# Recognition of a bacterial DUF1499 protein by a nanobody

Target, a bacterial DUF1499 domain-containing protein: MKRMTPEEASTYLGIQHDGGLSPCPEMPNAVCSYFPKDQRHFLEPISFEGTEDSAKERLKAIAASLSGTSLVSEDGPYLHFEFQTFFFKAIDDVEFLIDEEKQMIHFRSASREGYWDMGKNSRRMKKIKDLFQSIQV

Starting nanobody (VHH), 118 residues: QVQLQESGGGLVQAGGSLRLSCAASAALANSPYMGWYRQAPGKERAAAAAASRGGGTYAADSVKGRFTISRDNAKNTVYLQMNSLKPEDTAVYYCAADSPDNDSEGYWGQGTQVTVSS

In silico complex, binder last:
Amino acid sequence: MKRMTPEEASTYLGIQHDGGLSPCPEMPNAVCSYFPKDQRHFLEPISFEGTEDSAKERLKAIAASLSGTSLVSEDGPYLHFEFQTFFFKAIDDVEFLIDEEKQMIHFRSASREGYWDMGKNSRRMKKIKDLFQSIQV
Amino acid sequence: QVQLQESGGGLVQAGGSLRLSCAASAALANSPYMGWYRQAPGKERAAAAAASRGGGTYAADSVKGRFTISRDNAKNTVYLQMNSLKPEDTAVYYCAADSPDNDSEGYWGQGTQVTVSS
Repeated sequence: MKRMTPEEASTYLGIQHDGGLSPCPEMPNAVCSYFPKDQRHFLEPISFEGTEDSAKERLKAIAASLSGTSLVSEDGPYLHFEFQTFFFKAIDDVEFLIDEEKQMIHFRSASREGYWDMGKNSRRMKKIKDLFQSIQV
Repeated sequence: QVQLQESGGGLVQAGGSLRLSCAASAALANSPYMGWYRQAPGKERAAAAAASRGGGTYAADSVKGRFTISRDNAKNTVYLQMNSLKPEDTAVYYCAADSPDNDSEGYWGQGTQVTVSS
């Protein structure tokens, strides 16, 4: 089974031609919400109430509270963070695409290196979703 | 309190063997990776070997075939068997472990010196 190089993985970042996020690689080292037919990698998008801007600022605040994170780029409804792992110093790319009309945040969390992420991308996205939806009103 | 305690370092002749141990406190029982970094004089600290909690292992290309890592999850201990040691293996060896629930966080041991004489 072929592994992607870090350079090949980085070419899949950003908003694609169709306005969405890239599919996950074939390897078990990523999760995504944009392709529900890809059951091996699929996680439900994050639902929210509010504006694109309020969702972006909340995601930025959540990411800033987590160790090893960096905001790499922001472009309209799109956010890209890098998460660095402790032991191997590997970079995972975490992308968000906010759909204000549908009140949903799509995401893609993928490791640049390695075949199997041992479930870390799934755990990360579930933690971020839980933090996002922990509202005291 | 989270701790990593290395042991087994020392002085050895080239071609010899050493076995390093790293005992981890119970808080690190399910750490995704535990293993060893090393820092040679004048060089940056680099990963030498690691073991996942699921039994997978990693060894850097420079030590493949000579170093073997094992992980005893019941004792929360990793071992590094170093065979066919070379002067280039002279370094401080640091035990390191991911935090169990957040692999962007982790812990370092104090380090143990390994010196390989020619």

The site centered on a target loop bearing Phe86, Phe87 and Phe88. Around it lay Ser67 and Met118 in other loops, Gln84 in a strand, and the basic helical residues Lys120 and Arg123. The nanobody met this surface with all three complementarity-determining regions (CDRs) and with framework residues Tyr37 and Trp108. Numbering is sequential along each chain and follows no antibody scheme.

All structures were computer models, and their effects on binding were predicted rather than measured. Each mutant was made from, and compared with, the working design, meaning the best sequence up to that point.

## 1. Positions 33, 104 and 106

The first mutant changed tyrosine 33 to glutamate, serine 104 to glycine and glycine 106 to serine. It came out behind in the prediction and was set aside.

The nanobody's Tyr33, in CDR1, had rested against target Phe87, Phe88 and Met118. In CDR3, Ser104 had hydrogen-bonded to the target backbone at Ser67 and Gln84, while Gly106 had grazed target Phe86. The mutant could not be placed reliably on the target. A carboxylate among nonpolar groups and the loss of a hydroxyl were both plausible liabilities, but their effects could not be separated.

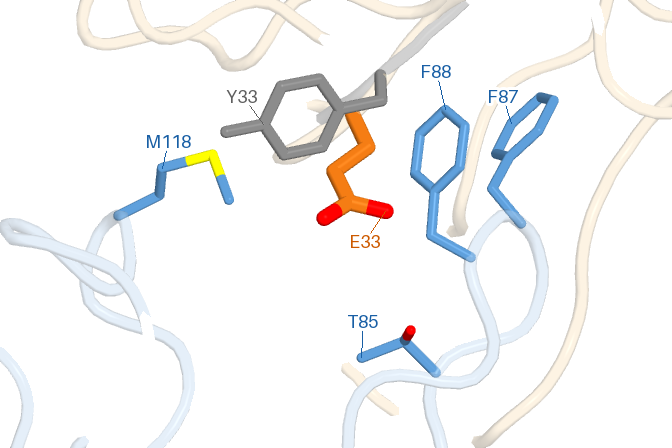
Tyrosine 33 to glutamate beside target Phe87, Phe88 and Met118, with the old side chain gray, the new one orange and target residues blue. In every panel, a dashed line is a polar contact in that particular model; the text counts only contacts that most of the models share.

## 2. Positions 33, 98 and 104

Tyrosine 33 to serine was combined with aspartate 98 to isoleucine and serine 104 to tryptophan. Predicted affinity was lower, so the starting sequence remained the working design.

Again no dependable binding geometry emerged. Serine offered little surface to replace the ring at 33, and isoleucine could not reproduce the hydrogen bond from Asp98, in CDR3, to the backbone of target Phe87. Tryptophan also put great bulk where a small polar residue had sat. Any of these might have contributed.

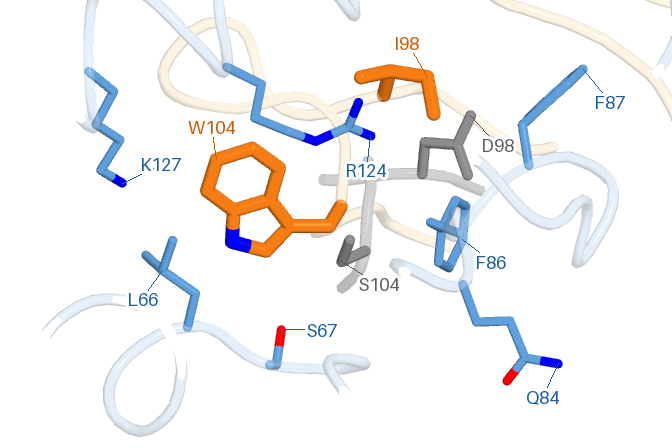
Serine 104 to tryptophan and aspartate 98 to isoleucine, with target Ser67, Gln84, Phe86 and Phe87.

## 3. Position 33

On its own, tyrosine 33 to leucine was predicted to be beneficial, and this mutant became the working design.

Leucine kept the packing against target Phe87, Phe88 and Met118. Elsewhere, nanobody Pro32 settled against target Arg123, Asp103 formed a salt bridge with that same arginine, and the backbone of Asp101 hydrogen-bonded to target Lys127. A more compact hydrophobic side chain may have satisfied the nonpolar patch while letting the neighboring loops approach the helix.

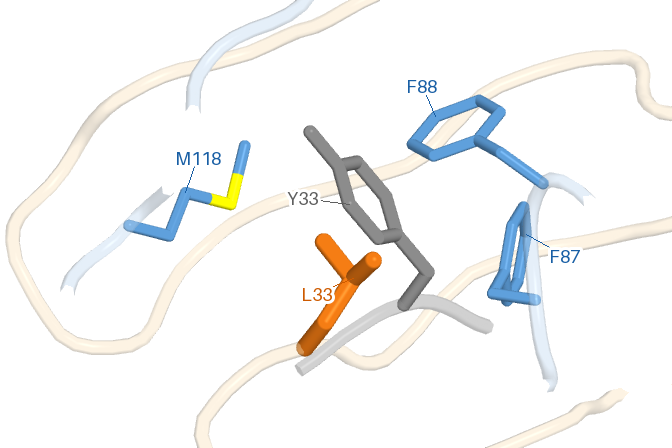
Tyrosine 33 to leucine, with target Phe87, Phe88 and Met118.

## 4. Position 58

With tyrosine 58 to methionine, the nanobody was predicted to bind more weakly. Tyrosine was retained.

This CDR2 residue had packed against target Phe88, and the methionine mutant gave no trustworthy model of the complex. Methionine is hydrophobic but flexible, which suggested that the contact depended on the broad, rigid surface of a ring.

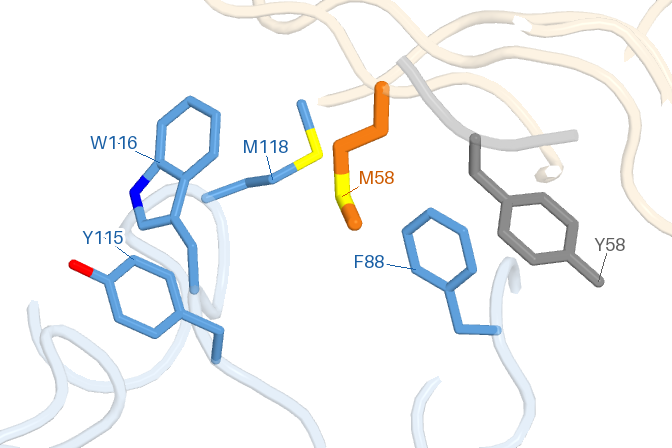
Tyrosine 58 to methionine, with target Phe88, Trp116 and Met118.

## 5. Position 104

Changing serine 104 to threonine was expected to enhance affinity, and the substitution was carried forward.

Serine had hydrogen-bonded to the target backbone at Ser67 and Gln84. Threonine kept the first of these bonds, engaged target Ser67 through its own backbone as well, and packed against target Phe83. Its extra methyl group probably added nonpolar contact without sacrificing the hydroxyl. The gain came even though nanobody Asp103 lost its salt bridge to target Arg123 and lay near the like charge of target Asp92.

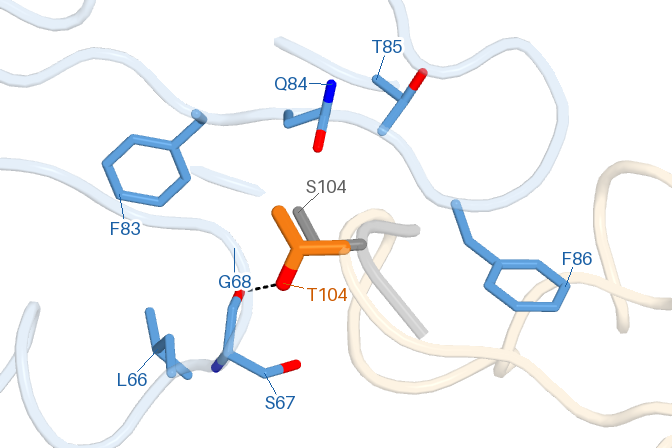
Serine 104 to threonine, with target Ser67, Gly68, Phe83 and Gln84.

## 6. Positions 56, 101 and 105

This mutant carried glycine 56 to tyrosine, aspartate 101 to tryptophan and glutamate 105 to alanine. It came out ahead in the prediction, and all three substitutions entered the working design.

In CDR2, Gly56 had made no consistent contact, whereas tyrosine just reached target Trp116 and Met118. In CDR3, Asp101 had by then only brushed target Lys127, and Trp101 hydrogen-bonded to it through the backbone. Ala105 gave up the glutamate's hydrogen bond to target Ser67, making only faint contact with that residue and target Phe86. These modest changes did not reveal which substitution mattered.

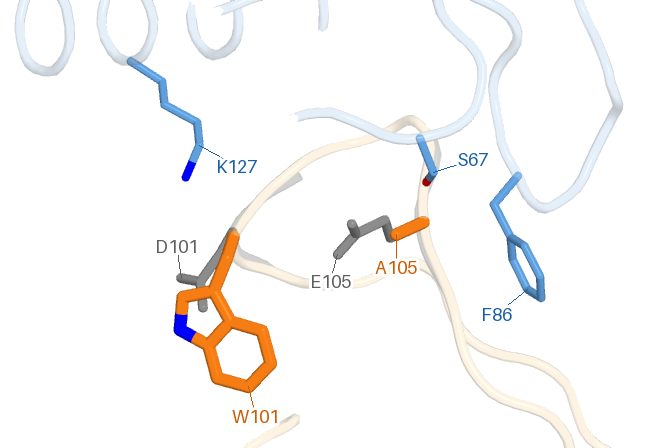
Glutamate 105 to alanine and aspartate 101 to tryptophan, with target Ser67, Phe86 and Lys127.

## 7. Position 58

Tyrosine 58 to asparagine was predicted to be strongly deleterious and was not kept.

The short, polar amide scarcely reached target Phe88, against which the tyrosine had packed. New contact between nanobody Asp103 and target Lys120 did not compensate. Together with the methionine result, this pointed to a need for an aromatic ring at 58.

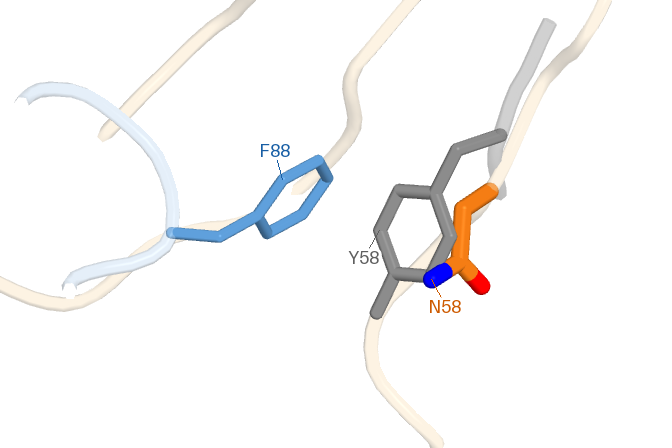
Tyrosine 58 to asparagine, with target Phe88.

## 8. Position 102

Predicted affinity was higher after asparagine 102 to aspartate, which joined the working design.

The CDR3 asparagine had only skimmed target Leu66 and Ser67. Aspartate packed against Leu66 and hydrogen-bonded to the backbone of Ser67. Nearby, nanobody Thr104 traded its main-chain bond to target Ser67 for a bond to the backbone of target Gly68. A carboxylate is a strong acceptor for backbone NH groups, so it may have anchored this edge of the interface better than an amide of similar size.

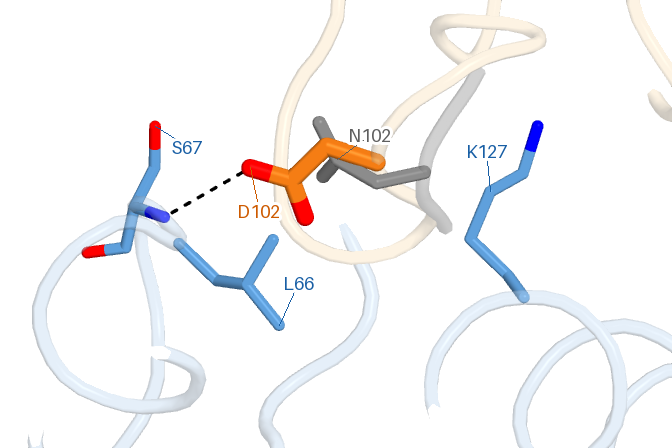
Asparagine 102 to aspartate, with target Leu66 and Ser67.

## 9. Position 98

The mutant with aspartate 98 to glutamate was predicted to bind more tightly and replaced the working design.

Aspartate had hydrogen-bonded to the backbone of target Phe87. Glutamate instead formed a salt bridge with target Lys120, and the backbone of nanobody Pro100 gained a hydrogen bond to target Lys127. The additional methylene apparently carried the same charge far enough to pair with the basic helix.

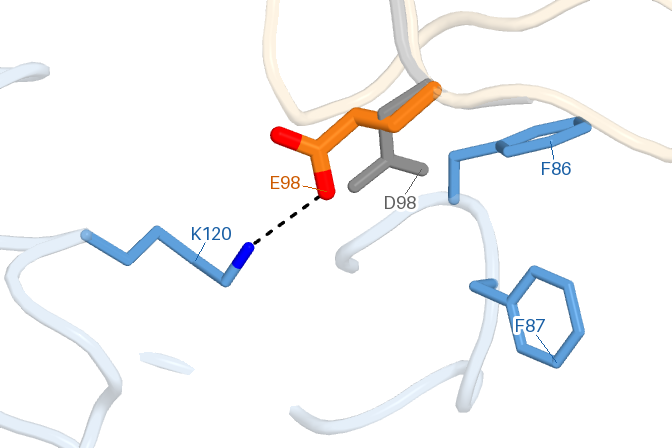
Aspartate 98 to glutamate, with target Phe86, Phe87 and Lys120.

## 10. Position 56

Tyrosine 56 to histidine was predicted to be neutral, so the working design kept its tyrosine.

By this stage Tyr56 packed against both Trp116 and Met118 of the target. Histidine held only the Trp116 contact, and the bond from nanobody Pro100 to target Lys127 disappeared. That these losses cost so little suggested that a ring against the tryptophan was the main requirement here.

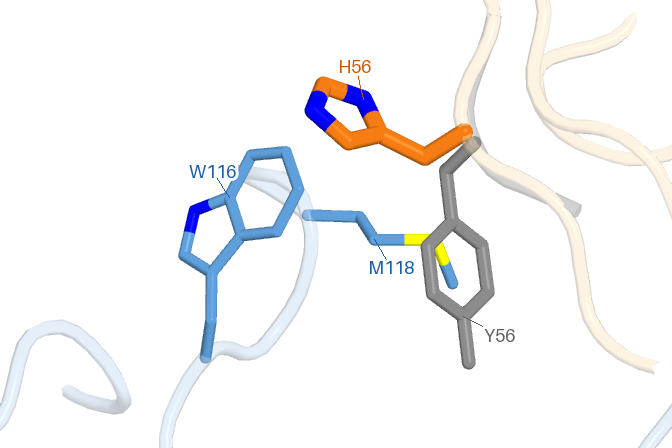
Tyrosine 56 to histidine, with target Trp116 and Met118.

## 11. Position 104

Reverting threonine 104 to serine was expected to reduce affinity sharply. Threonine stayed.

Threonine had packed against target Gly68, Phe83 and Gln84 while bonding to the backbone of Ser67 and Gly68. Serine returned to its original backbone partners, Ser67 and Gln84, and packed only against Ser67. Nanobody Asp102 lost contact with target Leu66, the Pro100 bond to target Lys127 broke, and Asp103 lost a salt bridge it had acquired with target Arg124.

New contacts from nanobody Ala47, Glu98 and Trp101, to target Phe87, Phe86 and Lys127 respectively, did not make up the difference. The threonine methyl thus appeared to help position much of CDR3.

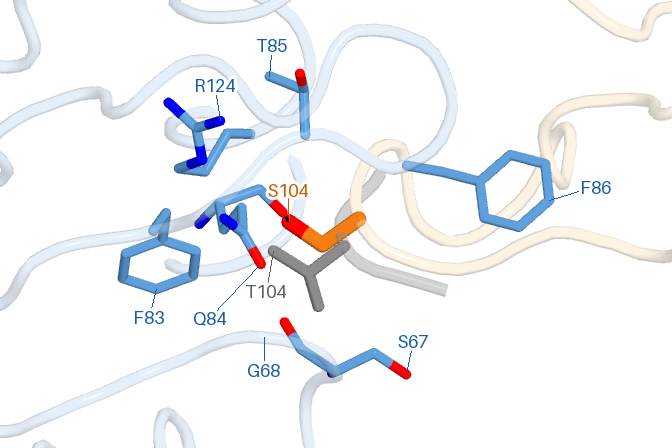
Threonine 104 to serine, with target Ser67, Gly68, Phe83 and Gln84.

## 12. Position 33

Leucine 33 to alanine came out far behind in the prediction and was discarded.

Leucine had packed against target Phe87, Phe88 and Met118, and without it the model found no convincing bound arrangement. A lone methyl group was probably too small to span these residues. The earlier advantage of leucine over tyrosine therefore seemed to reflect a good fit, since further shrinking did not help.

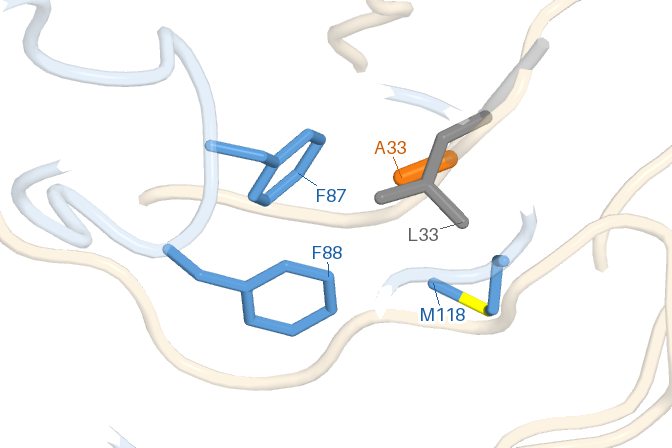
Leucine 33 to alanine, with target Phe87, Phe88 and Met118.

## 13. Position 56

For tyrosine 56 to leucine, predicted affinity was lower, and the working design was unchanged.

Leucine packed against target Trp116 and Met118 just as tyrosine had, so the contacts alone did not explain the result. Since histidine had been tolerated, a flat ring may have suited the tryptophan better than a branched aliphatic group.

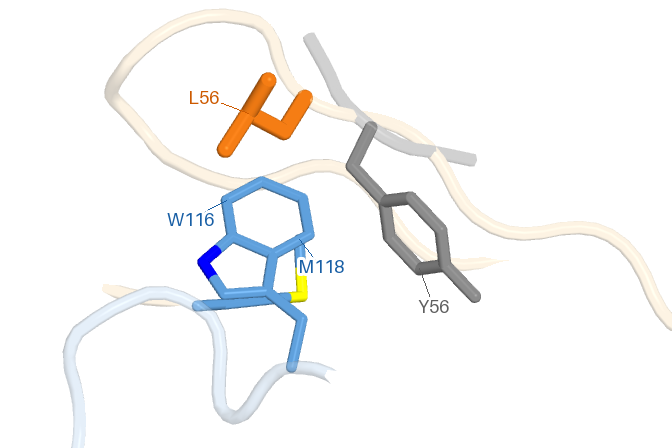
Tyrosine 56 to leucine, with target Trp116 and Met118.

## 14. Position 106

After glycine 106 to arginine, the nanobody was predicted to bind much more weakly, and glycine was kept.

Glycine had lain at the fringe of target Phe86, and the arginine mutant could not be modelled on the target with confidence. A long, charged side chain may have crowded the phenylalanine, or CDR3 may have needed a backbone conformation favored by glycine. The earlier serine mutant was consistent with either idea, although it had carried other substitutions.

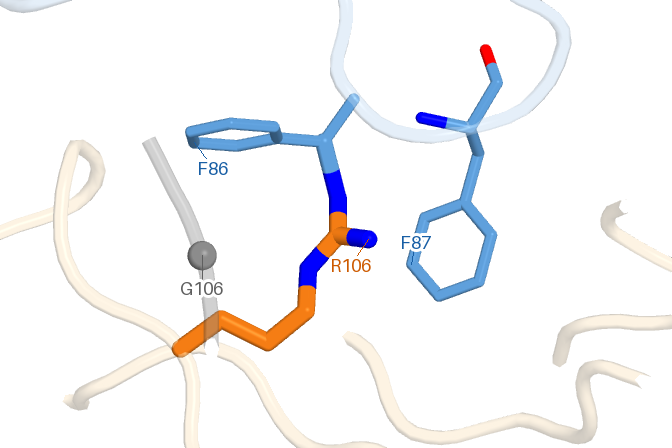
Glycine 106 to arginine, with target Phe86 and Phe87.

## 15. Position 56

Tyrosine 56 to arginine was predicted to be deleterious and was not adopted.

Arginine packed against target Trp116 but lost the tyrosine's contact with target Met118. Histidine had shown the same pattern without a penalty, so that loss was an insufficient explanation. The flexibility or positive charge of arginine may have made it a poor stand-in for an aromatic ring.

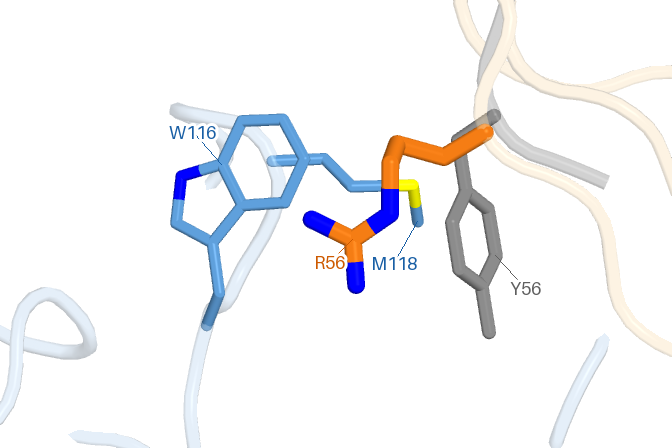
Tyrosine 56 to arginine, with target Trp116 and Met118.

## 16. Positions 58, 99 and 103

Tyrosine 58 to alanine, serine 99 to aspartate and aspartate 103 to glutamate were introduced together. The combination was expected to reduce affinity and was dropped.

Ala58 hardly touched target Phe88, although nanobody Ala50 gained contact with that ring. In CDR3, neither residue at 99 engaged the target steadily. Glu103 preserved the main-chain hydrogen bond to target Phe86 and the salt bridge to target Arg124, but its packing shifted from Lys120 to Arg124, and it approached the like-charged target Asp92. Earlier results made the missing ring at 58 a likely contributor, though this mutant did not isolate it.

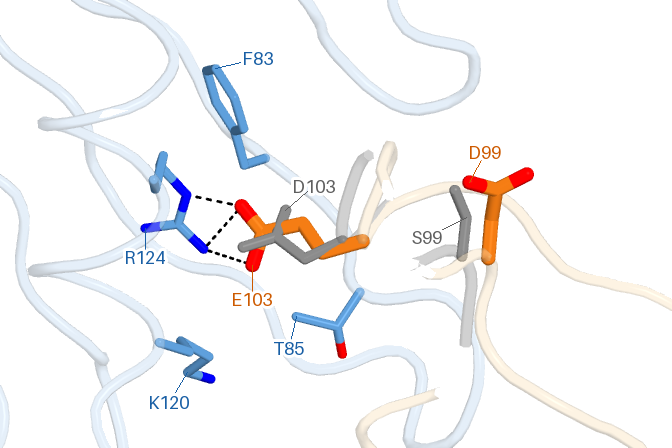
Aspartate 103 to glutamate and serine 99 to aspartate, with target Phe83, Thr85, Lys120 and Arg124.

## The resulting design

The best design overall was mutant 9, which came out far ahead of the starting nanobody in the prediction and had a confidently modelled interface. It carried the new residues Leu33, Tyr56, Glu98, Trp101, Asp102, Thr104 and Ala105.

Final sequence: QVQLQESGGGLVQAGGSLRLSCAASAALANSPLMGWYRQAPGKERAAAAAASRGGYTYAADSVKGRFTISRDNAKNTVYLQMNSLKPEDTAVYYCAAESPWDDTAGYWGQGTQVTVSS

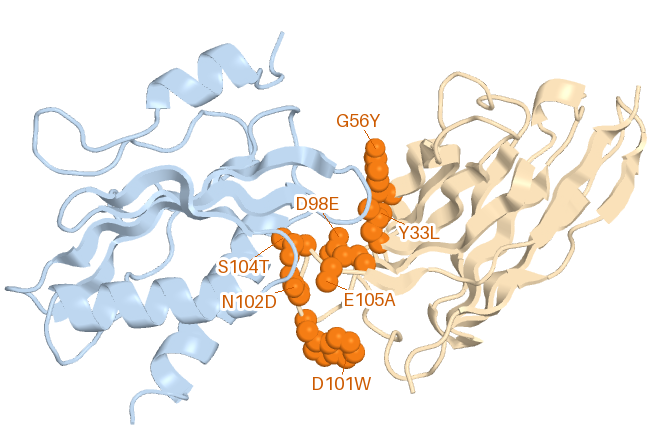
The whole final complex, with the target pale blue, the nanobody pale orange and side chains that differ from the start as orange spheres.

## What the target asked of a binder

The predictions favored well-fitted nonpolar cover for the target's phenylalanine loop and its surroundings. This meant leucine at nanobody position 33 against Phe87, Phe88 and Met118, tyrosine at 58 against Phe88, and an aromatic ring, tyrosine or histidine, at 56 against Trp116. Nanobody Tyr37, Ala50, Ala96 and Trp108 also packed against target Phe86 or Phe87, but were never varied.

In CDR3, the models favored threonine at 104, combining hydrogen bonds to the target's Ser67 and Gly68 backbone with packing on Phe83. They also favored aspartate at 102 beside target Ser67, and glutamate at 98 to reach target Lys120. Nanobody Asp103 paired with target Arg124 and made a main-chain bond to Phe86, although it was never changed alone.

The predictions argued against shrinking position 33 to alanine, removing the rings at 56 or 58, taking the methyl group from Thr104, and replacing Gly106 with arginine.